# Designing a minibinder against a putative Fis family transcriptional regulator from Shewanella

Target sequence: MKKSDKKIEHNIREALTQVCETALENVEGFEWLTHRVHYGNVAGSIQITCVFGSSSELSSAKSAQHDEYLYQLIKLALSSIDIDIKDIKRHVSFECEDPYTKSKRTLCDVSDLA

Starting binder sequence: SNPMEEMIREKIIRWYRRKGLEVESMEVELAFTREEGGYLYIYFDAFVRLKGEEDEVYPFIMIFRVDLKTGKYELLN

In silico complex, binder last:
């Protein structure tokens, strides 16, 4: 990986971290995202997958137009690092983690970290 | 391995398994932390390679929140 590719990847991760934080606060059922990119054509190749906890939460989010919200949030975040996407919907997909039930959150104690 | 990294690995591996995919390797790195309002937020990058497509890396952003008053923590995503 070239030095310039590492900087671009770092900037993408920072921008998408802000998307993730904002989505966790404002989009019920949103859990995480991942991306892939080819450094020879960043704007043309970037693909972001947004994952919801369940299919019912994803359905509810689409009914509330949270998919449109996420499209714009991601587009703006990428634009802030000079990645201009013309058709953001070609670059973002939505999936769910569990079609039946949401995974339980686990509350742990820092003493487990030693 | 530490429990935070184990939680990340389990969640991501399970998600790929449901899609019919197998994780070949995963590198989990602390990215940064920030403190806000009595909470410590711990950000990890997880870099995943899938079996059969090892030339592709899939980064995940995983966020823990630690309540500094109680010493309890949880994975937010």
């Amino acid at each position: 990986m070239k030095k310039s590719d590492k900087k671009i990847e770092h900037n993408i991760r920072e921008a998408l971290t802000q998307v993730c934080e904002t989505a966790l606060e404002n989009v019920e059922g949103f859990e995480w995202l991942t991306h892939r990119v080819h450094y020879g054509n960043v704007a043309g190749s970037i693909q972001i997958t947004c994952v919801f906890g369940s299919s019912s939460e994803l359905s509810s989010a689409k009914s509330a137009q949270h998919d449109e919200y996420l499209y714009q949030l991601i587009k703006l975040a990428l634009s802030s690092i000079d990645i201009d996407i013309k058709d953001i919907k070609r670059h973002v997909s939505f999936e769910c983690e569990d079609p039946y039930t949401k995974s339980k959150r686990t509350l742990c104690d820092v003493s487990d970290l030693a | 391995s530490n429990p935070m990294e184990e939680m990340i690995r389990e969640k991501i591996i399970r998600w790929y398994r449901r899609k019919g995919l197998e994780v070949e390797s995963m590198e989990v790195e602390l990215a940064f932390t920030r403190e806000e309002g009595g909470y410590l937020y711990i950000y990890f990058d997880a870099f995943v390679r899938l079996k059969g497509e090892e030339d592709e890396v899939y980064p995940f952003i995983m966020i823990f929140r630690v309540d500094l008053k109680t010493g309890k923590y949880e994975l937010l995503n």

All structures described here, and all verdicts on whether a substitution helps, harms or leaves binding alone, come from computation rather than measurement.

## Design 1: E56->Q

Binder residue E56 lies in a loop and only grazes the target's R36 and H38. With E56->Q, predicted binding is greatly improved, and this design becomes the parent.

Q56 packs against R36, and the binder's P59 gains a contact with target R13. Removing a negative charge near an arginine is not an obvious way to gain affinity. An uncharged side chain may settle against R36 more readily, although the contacts hardly account for so large an effect.

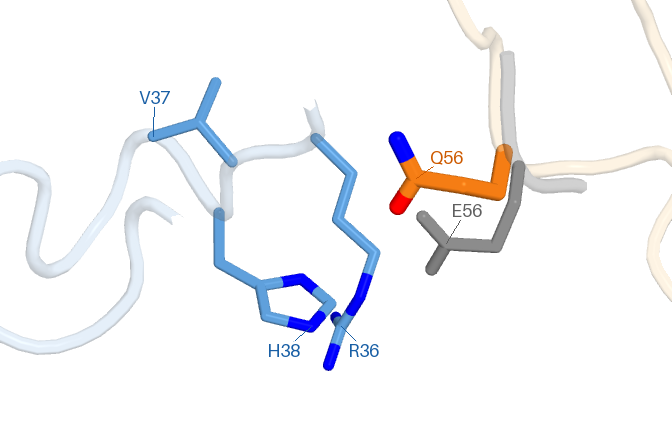
The E56->Q substitution beside target R36, V37 and H38, with the old side chain in gray, the new one in orange and target residues in blue. Each close-up shows one of several predicted models, with close polar atoms joined by dashes; the text goes by what most predictions agree on, which may be fewer bonds.

## Design 2: Y73->A

Y73, in the binder's fourth strand, forms a backbone hydrogen bond with target C108 and packs against C108, D109, V110 and L113. When it is replaced by alanine, predicted affinity falls, and the parent is kept.

A73 retains the backbone bond but none of the packing. Elsewhere, binder K11 loses its salt bridge to target E97, while binder E74 gains one to target R105. The likely cause of the decline is that a methyl group cannot cover the surface occupied by the aromatic ring.

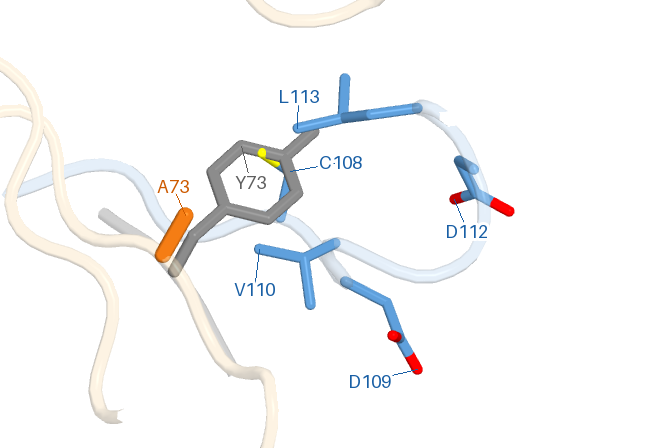
Y73->A, shown with target C108, D109, V110, D112 and L113.

## Design 3: P3->N

P3 sits near the start of the binder's first helix, resting on target L113. After P3->N, predicted binding is essentially unchanged, so the substitution is not carried forward.

N3 packs against target D112 and hydrogen-bonds to it, as binder Y73 now also does. These polar contacts may simply offset the lost contact with L113. An exposed hydrogen bond often adds little, because its partners could otherwise bond with water.

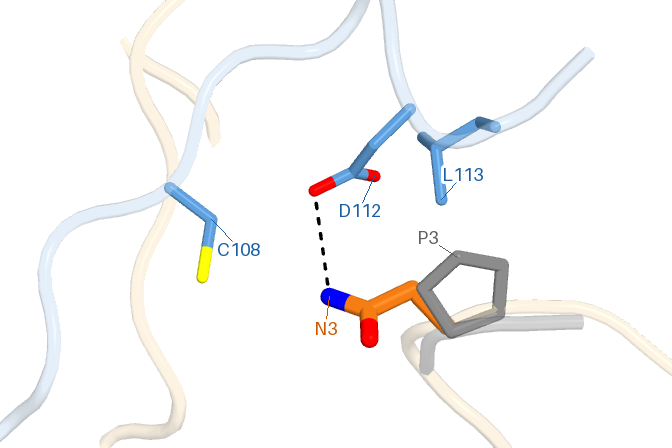
P3->N near target C108, D112 and L113.

## Design 4: Y73->A + E74->T

This design changes neighbors in the fourth strand: Y73, which lies against the target from C108 to L113, and E74, which packs on target L107. It is expected to be a weaker binder than the parent and is set aside.

The backbone of A73 now bonds with L107 in place of C108, and T74 packs on target R105, suggesting that this target loop has slipped along the binder. Binder K11 also ends up near the like charge of R105. Y73->A is unfavorable by itself, so the loss need not come from threonine, which evidently fails to rescue it.

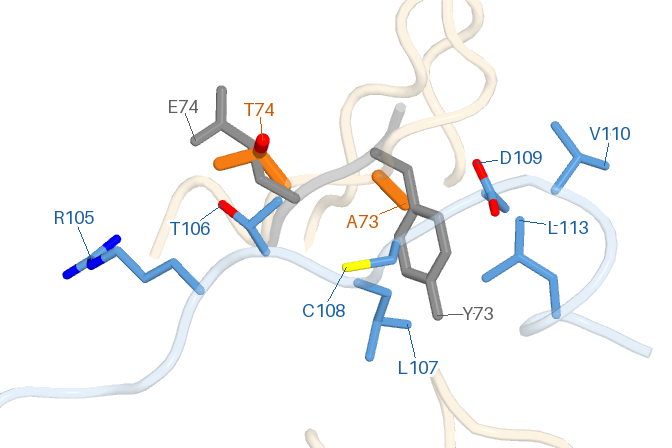
Y73->A + E74->T alongside target R105 through V110 and L113.

## Design 5: Y73->M

Here a flexible, hydrophobic methionine replaces the binder's Y73, the ring that contacts target C108, D109, V110 and L113. The substitution is predicted to destabilize the complex, and the parent stands.

M73 makes no persistent contact with the target. Even the backbone bond to C108 disappears, as does the packing of binder E74 on target L107. Taken with the alanine result, this suggests that the site needs a broad, rigid side chain and that hydrophobicity alone is insufficient.

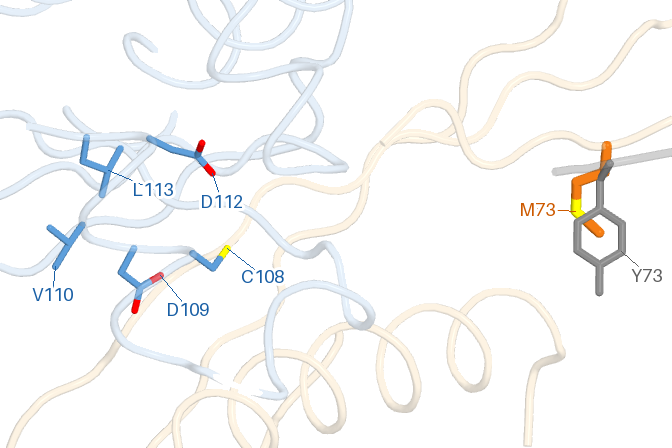
Y73->M with target C108, D109, V110, D112 and L113.

## Design 6: F47->L

F47, in the binder's second strand, packs against R13 on a target helix. Leucine at this position leaves predicted affinity about where it was, and the parent retains F47.

L47 makes only marginal contact with R13. Aromatic rings can interact favorably with arginine, but this pairing appears to contribute little, perhaps because binder D45 already engages R13 through a salt bridge.

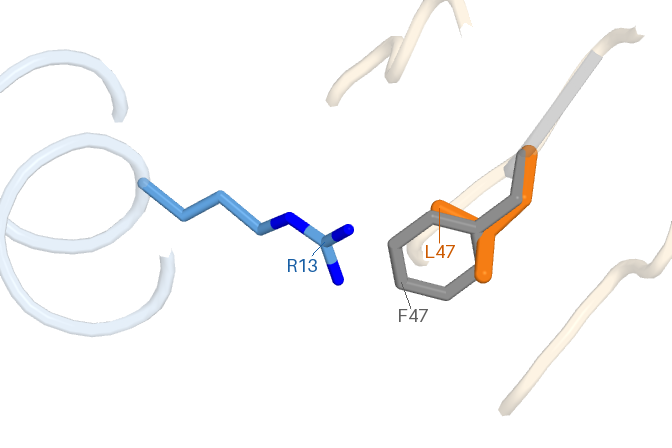
F47->L next to target R13.

## Design 7: R18->S

R18, in the binder's first helix, hydrogen-bonds to the backbone of target E97 and packs on D98. Shortening it to serine has no appreciable effect on predicted binding, and the change is not adopted.

S18 touches target T101 instead, and the salt bridge between binder R14 and target E97 is lost. These contacts with an acidic target loop are probably exposed and mobile enough to be given up at little cost.

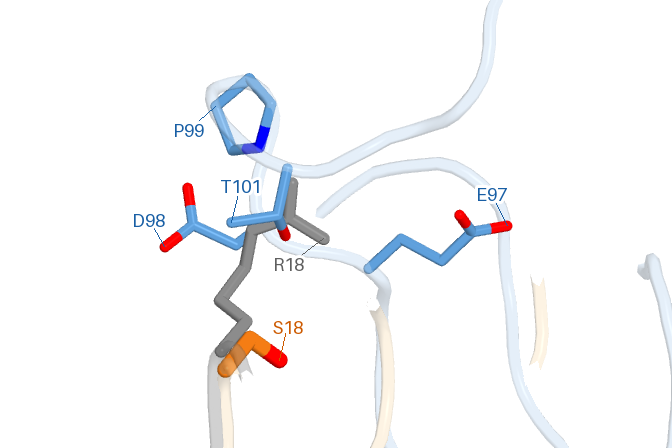
R18->S facing target E97, D98, P99 and T101.

## Design 8: L76->I

L76 lies in the binder's C-terminal loop and forms a backbone hydrogen bond to target R105. With its isomer isoleucine in place, predicted affinity rises. This design, carrying Q56 and I76, is the new parent.

I76 makes the same bond, and the salt bridge from binder R14 to target E97 drops out, so the contacts do not explain the gain. One possibility is that the β-branched side chain restricts the backbone to a shape suited to binding.

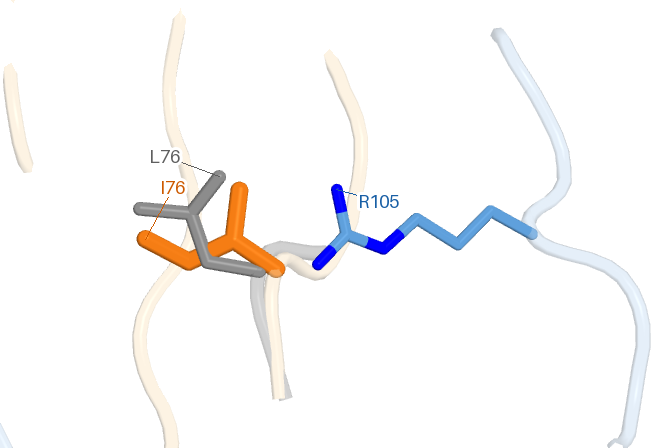
L76->I beside target R105.

## Design 9: K11->V + I61->V

Binder K11, in the first helix, forms salt bridges with target E31 and E97 and packs on W32. Binder I61, in the third strand, packs on target L16 and T17. Changing both to valine sharply reduces predicted binding, and neither substitution is kept.

V11 cannot form salt bridges and touches only T101, while V61 keeps T17 but no longer reaches L16. The bond from binder I76 to target R105 is also lost. Either the missing charge or the reduced hydrophobic packing could be responsible, and this design cannot separate them.

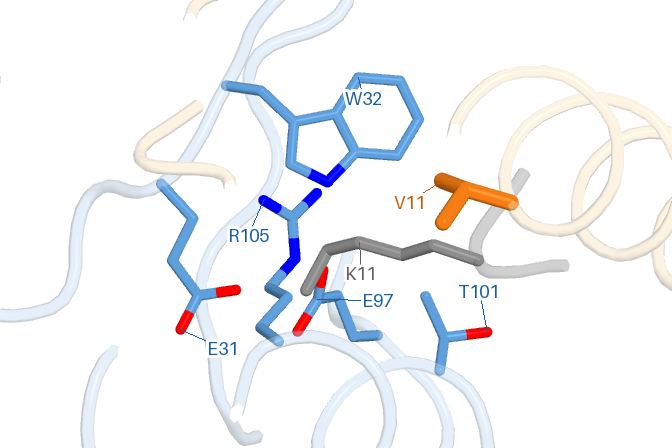
The K11->V substitution with target E31, W32, E97, T101 and R105.

## Design 10: Q56->I

In the current parent, loop residue Q56 both packs on target R36 and hydrogen-bonds to it. Predicted binding is unchanged by Q56->I, and glutamine stays in the parent.

I56 preserves the packing without the hydrogen bond. Since glutamine and isoleucine perform alike, what seems to matter is an uncharged side chain lying against R36, whether or not it is polar.

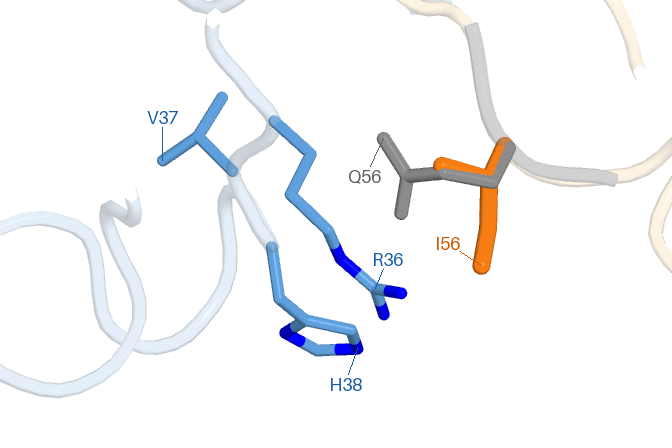
Q56->I near target R36, V37 and H38.

## Design 11: R18->H + E74->W

The binder's helical R18 now packs on target D98 and forms a salt bridge with it, while strand residue E74 rests on target L107. Substituting histidine and tryptophan, respectively, lowers predicted affinity, so the parent is retained.

H18 touches D98 and T101 without the salt bridge, and W74 packs on R105 as well as L107. The earlier tolerance of serine at position 18 points toward tryptophan as the cause, but this pair alone cannot establish that.

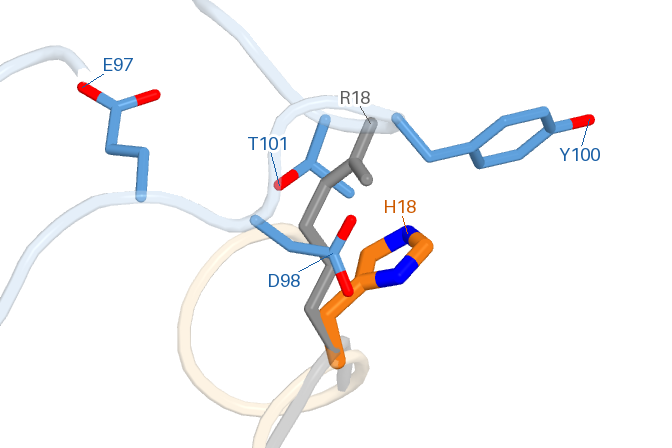
The R18->H substitution with target E97, D98, Y100 and T101.

## Design 12: N77->Q

N77, the binder's last residue, nestles against target L24, E31 and W32. Glutamine keeps the amide group and adds one methylene. The result is expected to be a much weaker binder and is discarded.

No reliable bound arrangement emerges, so the new contacts cannot be described. Asparagine may fit a space too tight for a longer side chain, but that explanation is tentative.

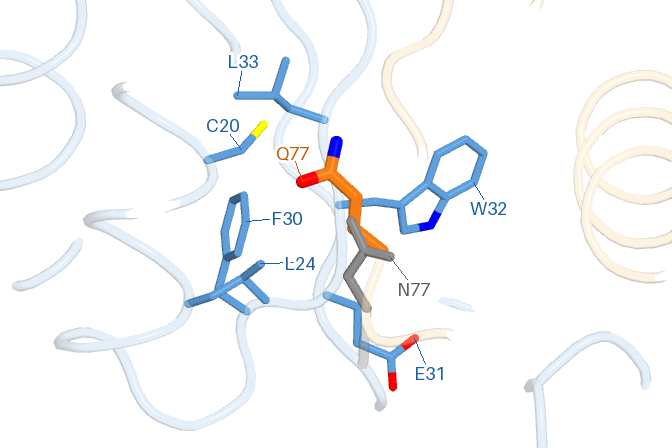
N77->Q among target C20, L24, F30, E31, W32 and L33.

## Design 13: Y43->D

Y43, in the binder's second strand, packs on T17 and E21 of a target helix and hydrogen-bonds to E21. With aspartate here, predicted affinity falls steeply, and the parent keeps its tyrosine.

D43 loses both the packing and the hydrogen bond, and it places a negative charge near E21. Charge repulsion probably compounds the loss of the ring.

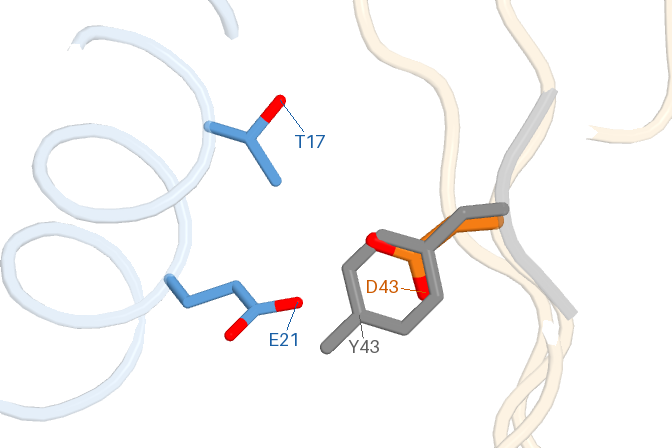
Y43->D opposite target T17 and E21.

## Design 14: E74->W

Binder E74, the strand residue that contacts target L107, is now changed to tryptophan with R18 left intact. This is predicted to destabilize the complex severely and is not carried forward.

As in Design 11, W74 packs on R105 and L107, and binder I76 gains a contact with target L24. Tryptophan is thus sufficient for a predicted loss, though the contacts do not show why it is greater without R18->H. The bulky ring may disturb the target loop, or the acidic side chain may be useful near R105.

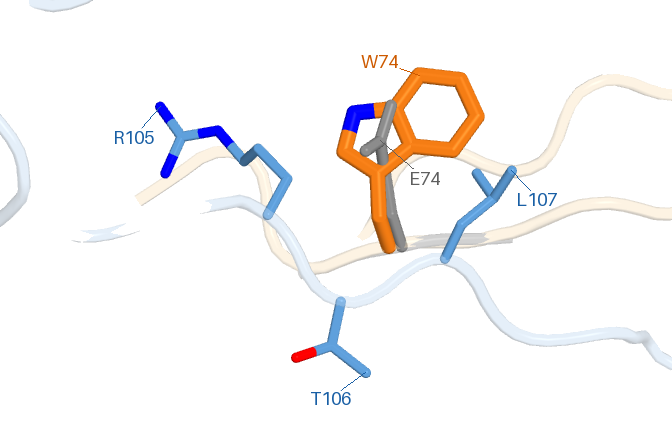
E74->W against target R105, T106 and L107.

## Design 15: Q56->I + P59->V

Binder Q56 packs on and hydrogen-bonds to target R36. Nearby in the third strand, binder P59 packs on target R13 and H35 and makes a backbone hydrogen bond to T34. Together, Q56->I + P59->V improve predicted binding, and the design becomes the parent.

I56 still packs on R36. V59 keeps the contacts of proline and adds a backbone-to-backbone hydrogen bond with H35, while binder D45 gains packing on R13. Because Q56->I alone is neutral, P59->V is the likely source of the gain. Unlike proline, valine has a backbone NH to donate, and it favors the extended shape needed to pair with a target strand.

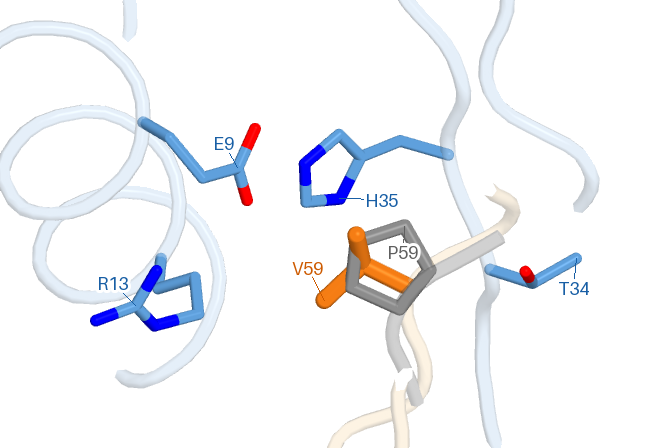
The P59->V substitution with target E9, R13, T34 and H35.

## Design 16: F60->Y

F60, in the binder's third strand, packs against target W32 and T34. Adding a hydroxyl through F60->Y reduces predicted binding, and the parent is kept.

Y60 touches the same residues, but binder M62 loses its contact with W32. Binder W15 and R18 gain contacts with target E95 and T101, respectively. The hydroxyl finds no hydrogen-bond partner on the target and may disturb the nonpolar packing around W32.

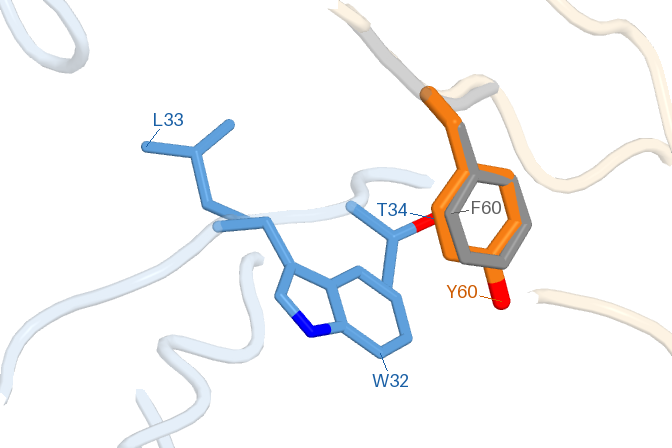
F60->Y beside target W32, L33 and T34.

## What the predictions favor

The best design overall is Design 15, which differs from the starting binder by E56->I + P59->V + L76->I. Its predicted binding is greatly improved over the start, and its interface is modelled with confidence.

Final binder sequence: SNPMEEMIREKIIRWYRRKGLEVESMEVELAFTREEGGYLYIYFDAFVRLKGEEDIVYVFIMIFRVDLKTGKYELIN

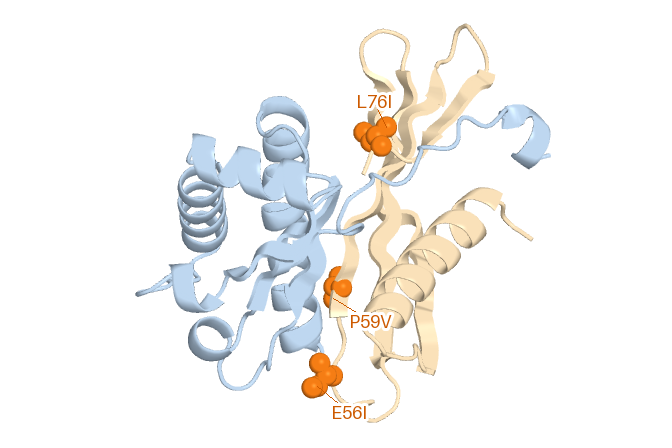
The final complex, with the target in pale blue, the binder in pale orange and the side chains that differ from the start as orange spheres.

The predictions favor a binder that pairs its backbone with the target at T34 and H35 and again at C108 and V110. Valine at binder position 59 suits the former site, and tyrosine at 73 supports the latter while covering target L113. Binder Y43 complements target T17 and E21, and F60 provides a nonpolar ring against W32. Position 56 does best with an uncharged residue against target R36, position 76 with isoleucine over leucine, and position 77 with the short amide of asparagine.

K11, between target E31 and E97, and I61, against L16 and T17, are worth preserving, although they are tested only together. Positions 3, 18 and 47 tolerate at least some change. The substitutions to avoid for predicted affinity are a negative charge at 43, an added hydroxyl at 60, a small or flexible residue at 73, tryptophan at 74 and a longer amide at 77.